Antibody Fv designs against a Salix stress-response A/B barrel protein

A phenylalanine on a helical face marked the binding site on the target, a stress-response A/B barrel domain-containing protein from Salix. Every structure and every effect on binding described here came from computation, not experiment.

Target sequence: MKGVVKHIVLAKFKEGVTKAEIEKLIKDYADLRNHIKQVKSFEWGTDVSIENLNQGFTHIFETTFATLEDRSAYVAHPDHVKFGTQLFPTLEKVIGIDFVPSPEP

Starting Fv: VH: EVQLVQSGAEVKKPGASVKVSCKASGYDLTVFTMHWVRQAPGQGLEWIGYILPLFDDITYRRKFQGRVTMTADTSTSTVYMELSSLRSEDTAVYYCARSLSQLGIGSPFAYWGQGTLVTVSS VL: DVQVTQSPSSLSASVGDRVTITCRSSQSITKGGGASFLSWYLHKPGKAPQLLIYEGSLRASGVPDRFSGSGSGTDFTLTISSLQPEDFATYYCQQTYSSPPTFGQGTKVEIK

Binder residues carry H: for the heavy chain or L: for the light chain, and target residues have no prefix. Numbering is sequential along each chain.

In the starting model, that phenylalanine, F88, lay against H:L54, H:Q102 and H:L103. H:Q102 also rested on V81 and G84 and formed hydrogen bonds with T85 and the V81 backbone. H:V31 and H:L54 met P89, while H:D28 touched T85, H:F32 touched V81 and H:F55 reached V94. On the light chain, L:E55 formed a salt bridge with R71 and a hydrogen bond with S72, and L:L58 leaned on E69.

Step 1. With K to R at position L:31 introduced, the predicted affinity rose. Neither side chain held a steady contact with the target from this CDR-L1 position, and both were positively charged, so the contacts did not explain the gain. The variant became the reference, the best design so far and the base for further mutations.

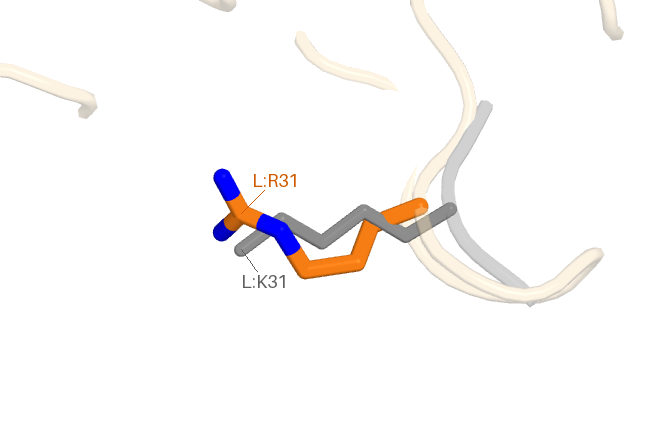
K to R at position L:31, with the old side chain gray and the new one orange; target residues, blue in close-ups, were too distant to draw. Throughout, dashed lines are the polar contacts of just the one model drawn; the discussion ignores those that don't recur across predictions.

Step 2. As for A to Q at position L:35, the binder ended up binding worse in the model. Both residues only grazed L68 and R71 from CDR-L1. The longer, polar glutamine found no hydrogen bond on the target and may have added bulk for no return. Alanine was kept.

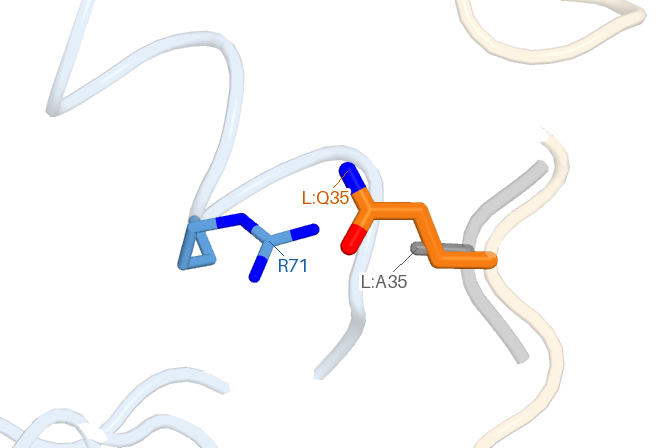
A to Q at position L:35, with target R71.

Step 3. V to I at position H:31 was predicted to make the binder inferior to the reference. This CDR-H1 side chain shifted from P89 to T85, and H:Q102 lost its hydrogen bond to T85. Isoleucine is larger by just one carbon, but that may have been enough to disturb the neighbouring polar contact. Valine stayed.

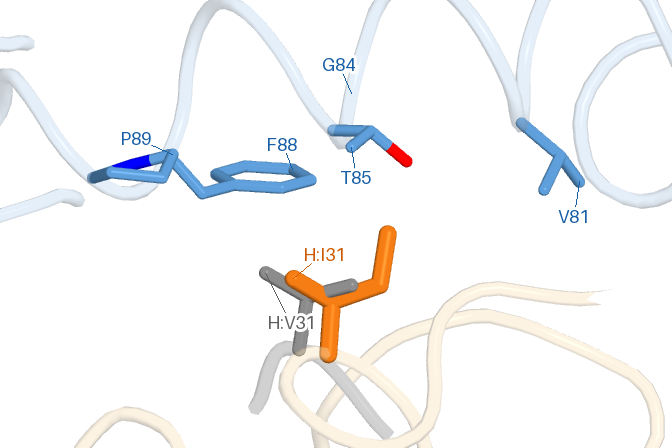
V to I at position H:31, with target V81, G84, T85, F88 and P89.

Step 4. Together, D to V at position H:28 and S to T at position H:101 increased the computed affinity. In CDR-H1, valine lay against T85 as aspartate had, presumably with a smaller cost for shedding water. In CDR-H3, threonine settled against V75, which serine had only brushed, and its extra methyl group suited that nonpolar surface. Neither mutation could be credited alone, and both entered the reference.

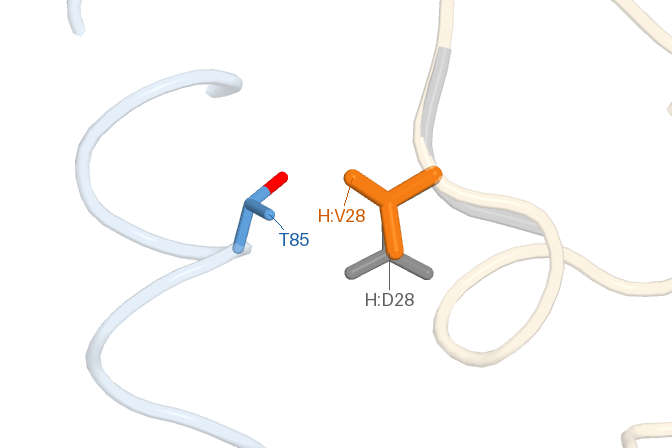
D to V at position H:28, with target T85.

Step 5. Between the reference and a variant with V to I at position H:31 and Y to L at position L:97, the better predicted binder was the reference, by far. Isoleucine touched T85, F88 and P89, but H:L54 came off P89 and the hydrogen bond from H:Q102 to T85 was again lost. Its wider reach seemed to come at its neighbours' expense. Position L:97, in CDR-L3, had no stable target contact either way. Both mutations were dropped.

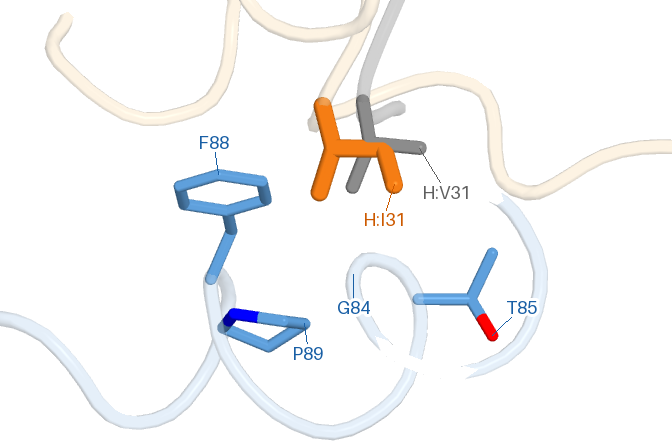
V to I at position H:31, with target G84, T85, F88 and P89.

Step 6. With V to N at position H:28 and L to Q at position H:54 introduced, the modelled affinity fell sharply. Asparagine still touched T85. In CDR-H2, glutamine traded leucine's packing against F88 and P89 for hydrogen bonds to the backbone of F88 and L91. H:V31 gained contact with F88, while H:Q102 lost its bond to T85. The new hydrogen bonds probably did not repay the lost nonpolar packing, though the two mutations' effects were not separated. The reference stood.

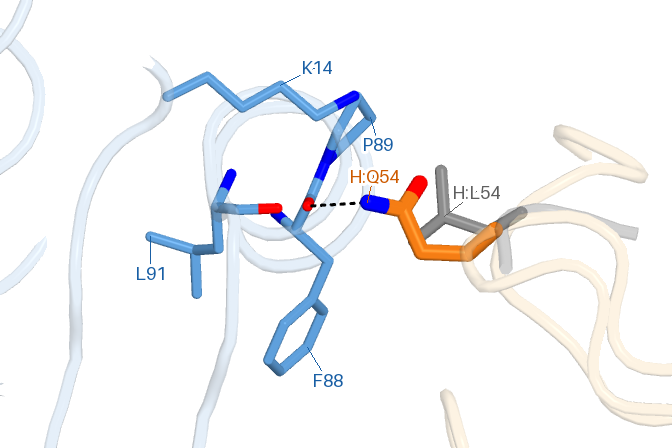
L to Q at position H:54, with target K14, F88, P89 and L91.

Step 7. As for I to T at position H:105 with Y to L at position L:97, the binder ended up with better predicted binding. Neither position held a steady target contact before or after, but H:T101 now reached A76, which suggested an indirect adjustment of CDR-H3. Both mutations were carried forward. The same light-chain mutation had been part of the losing pair in step 5, a reminder that a pair's result need not apply to each member.

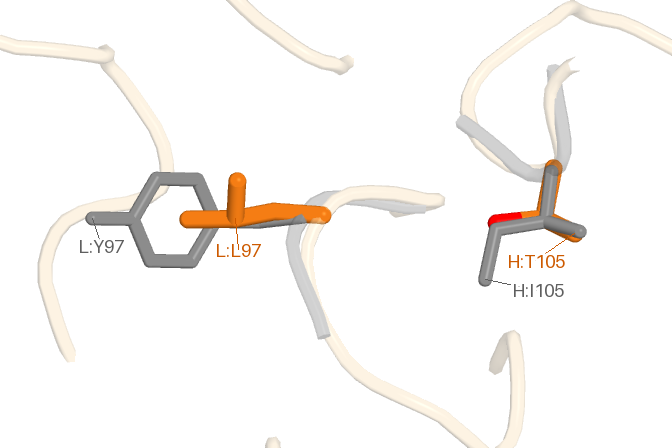
I to T at position H:105 and Y to L at position L:97, with no target residue near enough to draw.

Step 8. V to N at position H:28 with T to S at position H:101 left the binder inferior to the reference in computed binding. Asparagine kept the T85 contact, but serine lost A76 and only skimmed V75, and the adjacent H:L100 also came away from A76. Read alongside step 4, this suggested that the threonine methyl helped seat the loop, although H:28 changed on both occasions. Neither mutation was kept.

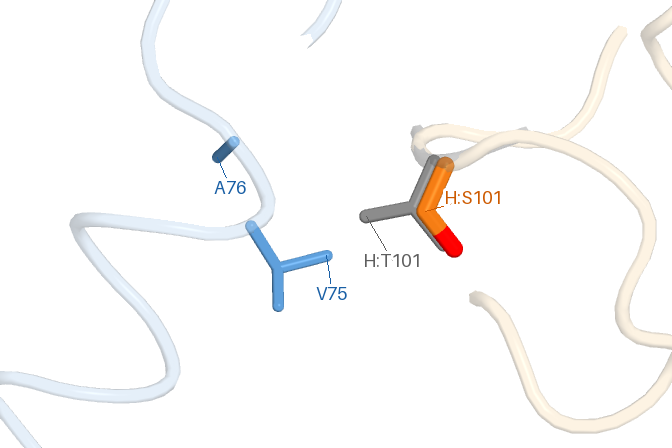
T to S at position H:101, with target V75 and A76.

Step 9. Combining V to P at position H:31 with L to V at position L:58 greatly decreased the predicted affinity. Proline lay against F88 instead of P89, and its ring may have constrained CDR-H1. In CDR-L2, the shorter valine no longer held contact with E69. Either change could have contributed, and both were discarded.

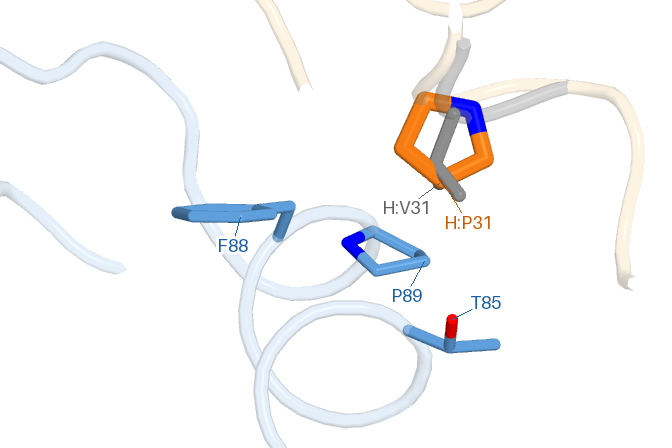
V to P at position H:31, with target T85, F88 and P89.

Step 10. Of the reference and the variant with V to S at position H:31, the reference was the better binder in the model. Serine gave up P89 and made only glancing contact with T85 and F88. A small polar side chain was apparently a poor substitute for valine against the nonpolar proline ring, and valine remained.

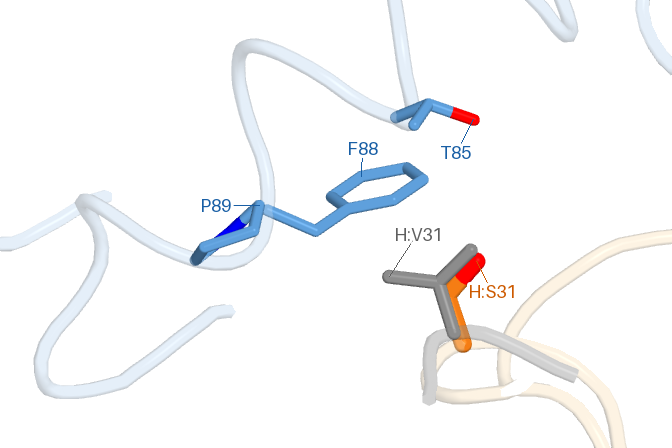
V to S at position H:31, with target T85, F88 and P89.

Step 11. With E to K at position L:55 introduced, the expected affinity dropped steeply. In the reference, this CDR-L2 glutamate formed a hydrogen bond with S72. The variant could not be placed reliably on the target, so its contacts were unknown. Repulsion between lysine and R71, the glutamate's salt-bridge partner in the starting model, was a plausible cause. Glutamate was retained.

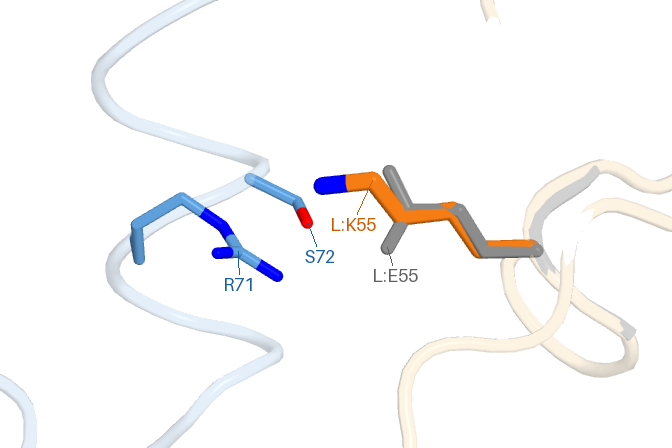
E to K at position L:55, with the variant laid onto the earlier design's pose beside target R71 and S72.

Step 12. As for T to Q at position H:101 with L to Q at position H:103, the binder ended up far worse in predicted binding. H:Q101 touched V75 but not A76, and H:L100 also lost A76. H:Q103 still met F88, but now set a polar amide where leucine had offered hydrocarbon. Both glutamines probably matched these nonpolar surfaces poorly, even where contact survived. The reference was unchanged.

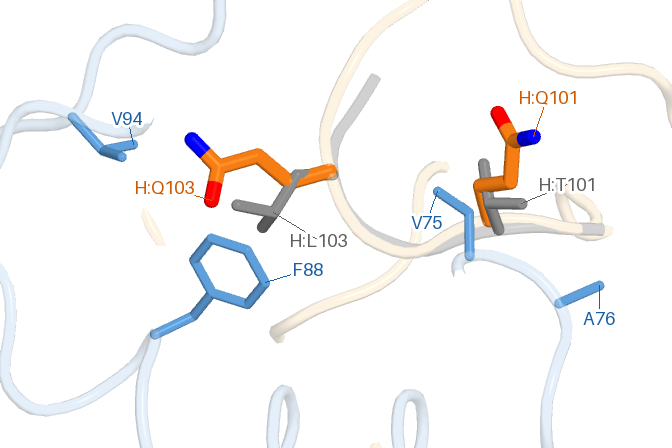
T to Q at position H:101 and L to Q at position H:103, with target V75, A76, F88 and V94.

Step 13. V to A at position H:31 with G to P at position L:34 was predicted to give a weaker binder than the reference. Proline in CDR-L1 turned a faint contact with L68 into firm packing, but alanine lost P89 and scarcely reached F88. Like serine, alanine was probably too short, though a backbone cost from replacing glycine could not be excluded. Neither was adopted.

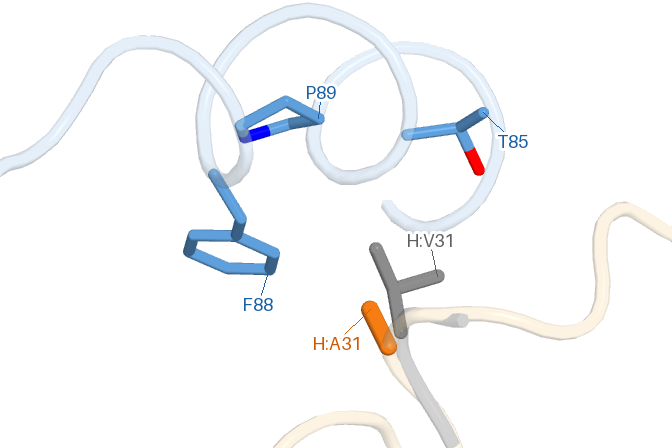
V to A at position H:31, with target T85, F88 and P89.

Step 14. On its own, L to F at position H:54 greatly decreased the modelled affinity. Phenylalanine kept the contact with F88 but lost P89. Nonpolar character alone therefore seemed insufficient: branched leucine fitted against this pair of target residues in a way that neither a flat ring nor the earlier glutamine reproduced. Leucine stayed.

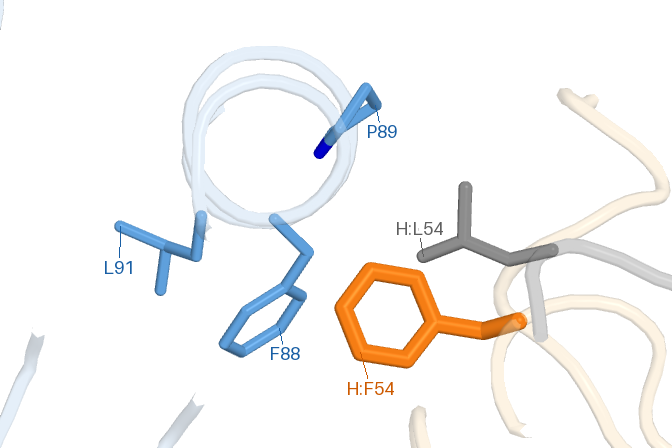
L to F at position H:54, with target F88, P89 and L91.

Step 15. Between the reference and a variant with F to I at position H:55 and Q to N at position H:102, the prediction strongly favored the reference. H:F55 by then only brushed L91, and isoleucine made no lasting contact. Asparagine preserved the packing against V81, G84 and F88 and the bond to the V81 backbone, but lost the bond to T85, which H:V31 now touched. The shorter amide probably could not span both partners, although H:55 may have shared in the loss. Both mutations were set aside.

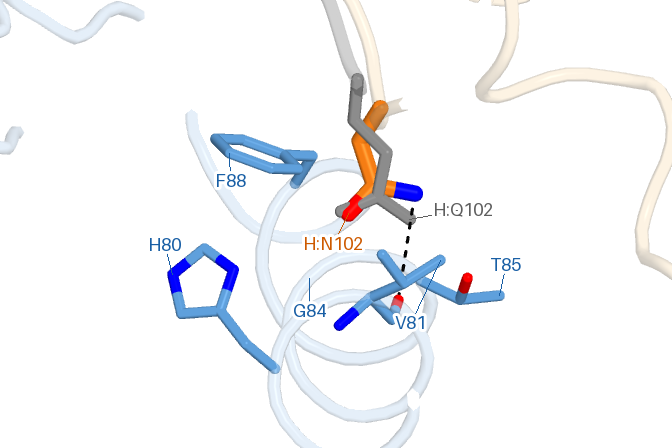
Q to N at position H:102, with target H80, V81, G84, T85 and F88.

Step 16. With L to Q at position H:54 and Q to L at position H:102 introduced, the computed affinity fell a long way. H:Q54 again exchanged its packing for bonds to the F88 and L91 backbone. H:L102 lay against V81, G84, T85 and F88, but its side chain could form no hydrogen bonds. New contacts from H:V31 and H:F32 to T85, and from H:F55 to V94, did not compensate. The swap seemingly put polar and nonpolar groups each where the other fitted better, and it was not kept.

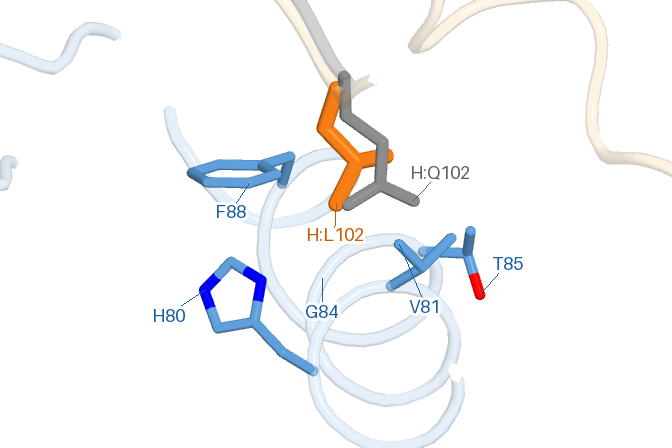
Q to L at position H:102, with target H80, V81, G84, T85 and F88.

Step 17. As for L to F at position H:103 with L to I at position L:58, the binder ended up binding far worse in the model. Phenylalanine still met F88, but H:L54 lost both F88 and P89, perhaps crowded out by the larger ring. Isoleucine, which branches closer to the backbone than leucine, only grazed E69 and S72. The two effects could not be separated, and the reference stood.

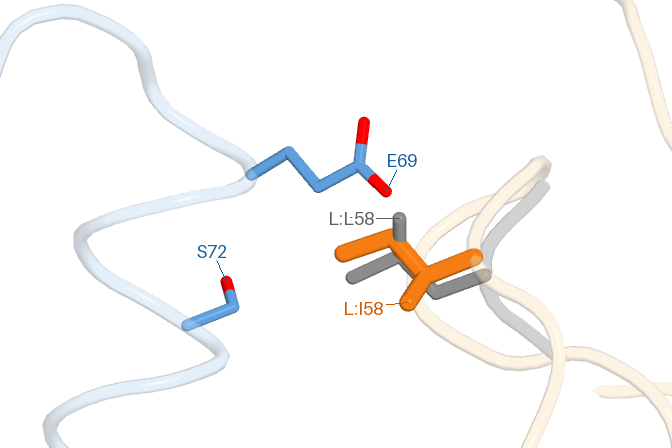
L to I at position L:58, with target E69 and S72.

The best design overall was the reference set in step 7, which was predicted to bind far better than the starting Fv. It carried D to V at position H:28, S to T at position H:101, I to T at position H:105, K to R at position L:31 and Y to L at position L:97.

Final Fv: VH: EVQLVQSGAEVKKPGASVKVSCKASGYVLTVFTMHWVRQAPGQGLEWIGYILPLFDDITYRRKFQGRVTMTADTSTSTVYMELSSLRSEDTAVYYCARSLTQLGTGSPFAYWGQGTLVTVSS VL: DVQVTQSPSSLSASVGDRVTITCRSSQSITRGGGASFLSWYLHKPGKAPQLLIYEGSLRASGVPDRFSGSGSGTDFTLTISSLQPEDFATYYCQQTLSSPPTFGQGTKVEIK

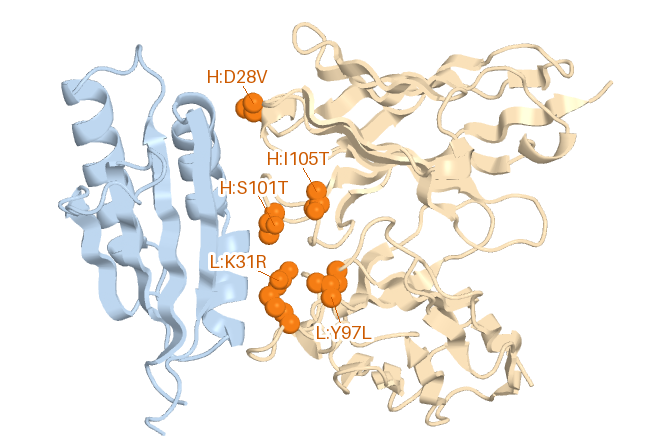
The final complex, with the target pale blue, the binder pale orange and the side chains that differ from the start shown as orange spheres.

In this confidently modelled interface, the predictions favored closely fitted aliphatic side chains around F88 and P89: valine at H:31 and leucine at H:54 and H:103. Single mutations supported the first two, while H:103 changed only in pairs. Beside them, the predictions favored glutamine at H:102, long enough to bond with both T85 and the V81 backbone. Threonine at H:101, lying against V75 and A76 with H:L100 also on A76, was favored together with valine at H:28 against T85. These preferences also rested on paired mutations.

On the light chain, the predictions favored glutamate at L:55, near R71 and S72, and, less certainly, leucine at L:58 against E69. H:T105, L:R31 and L:L97 came with predicted gains despite making no steady target contact. The changes to avoid, on this computed evidence, were a positive charge at L:55, a larger or smaller residue at H:31, aromatic or polar replacements for the leucines at F88, and anything that cost H:Q102 its hydrogen bond to T85.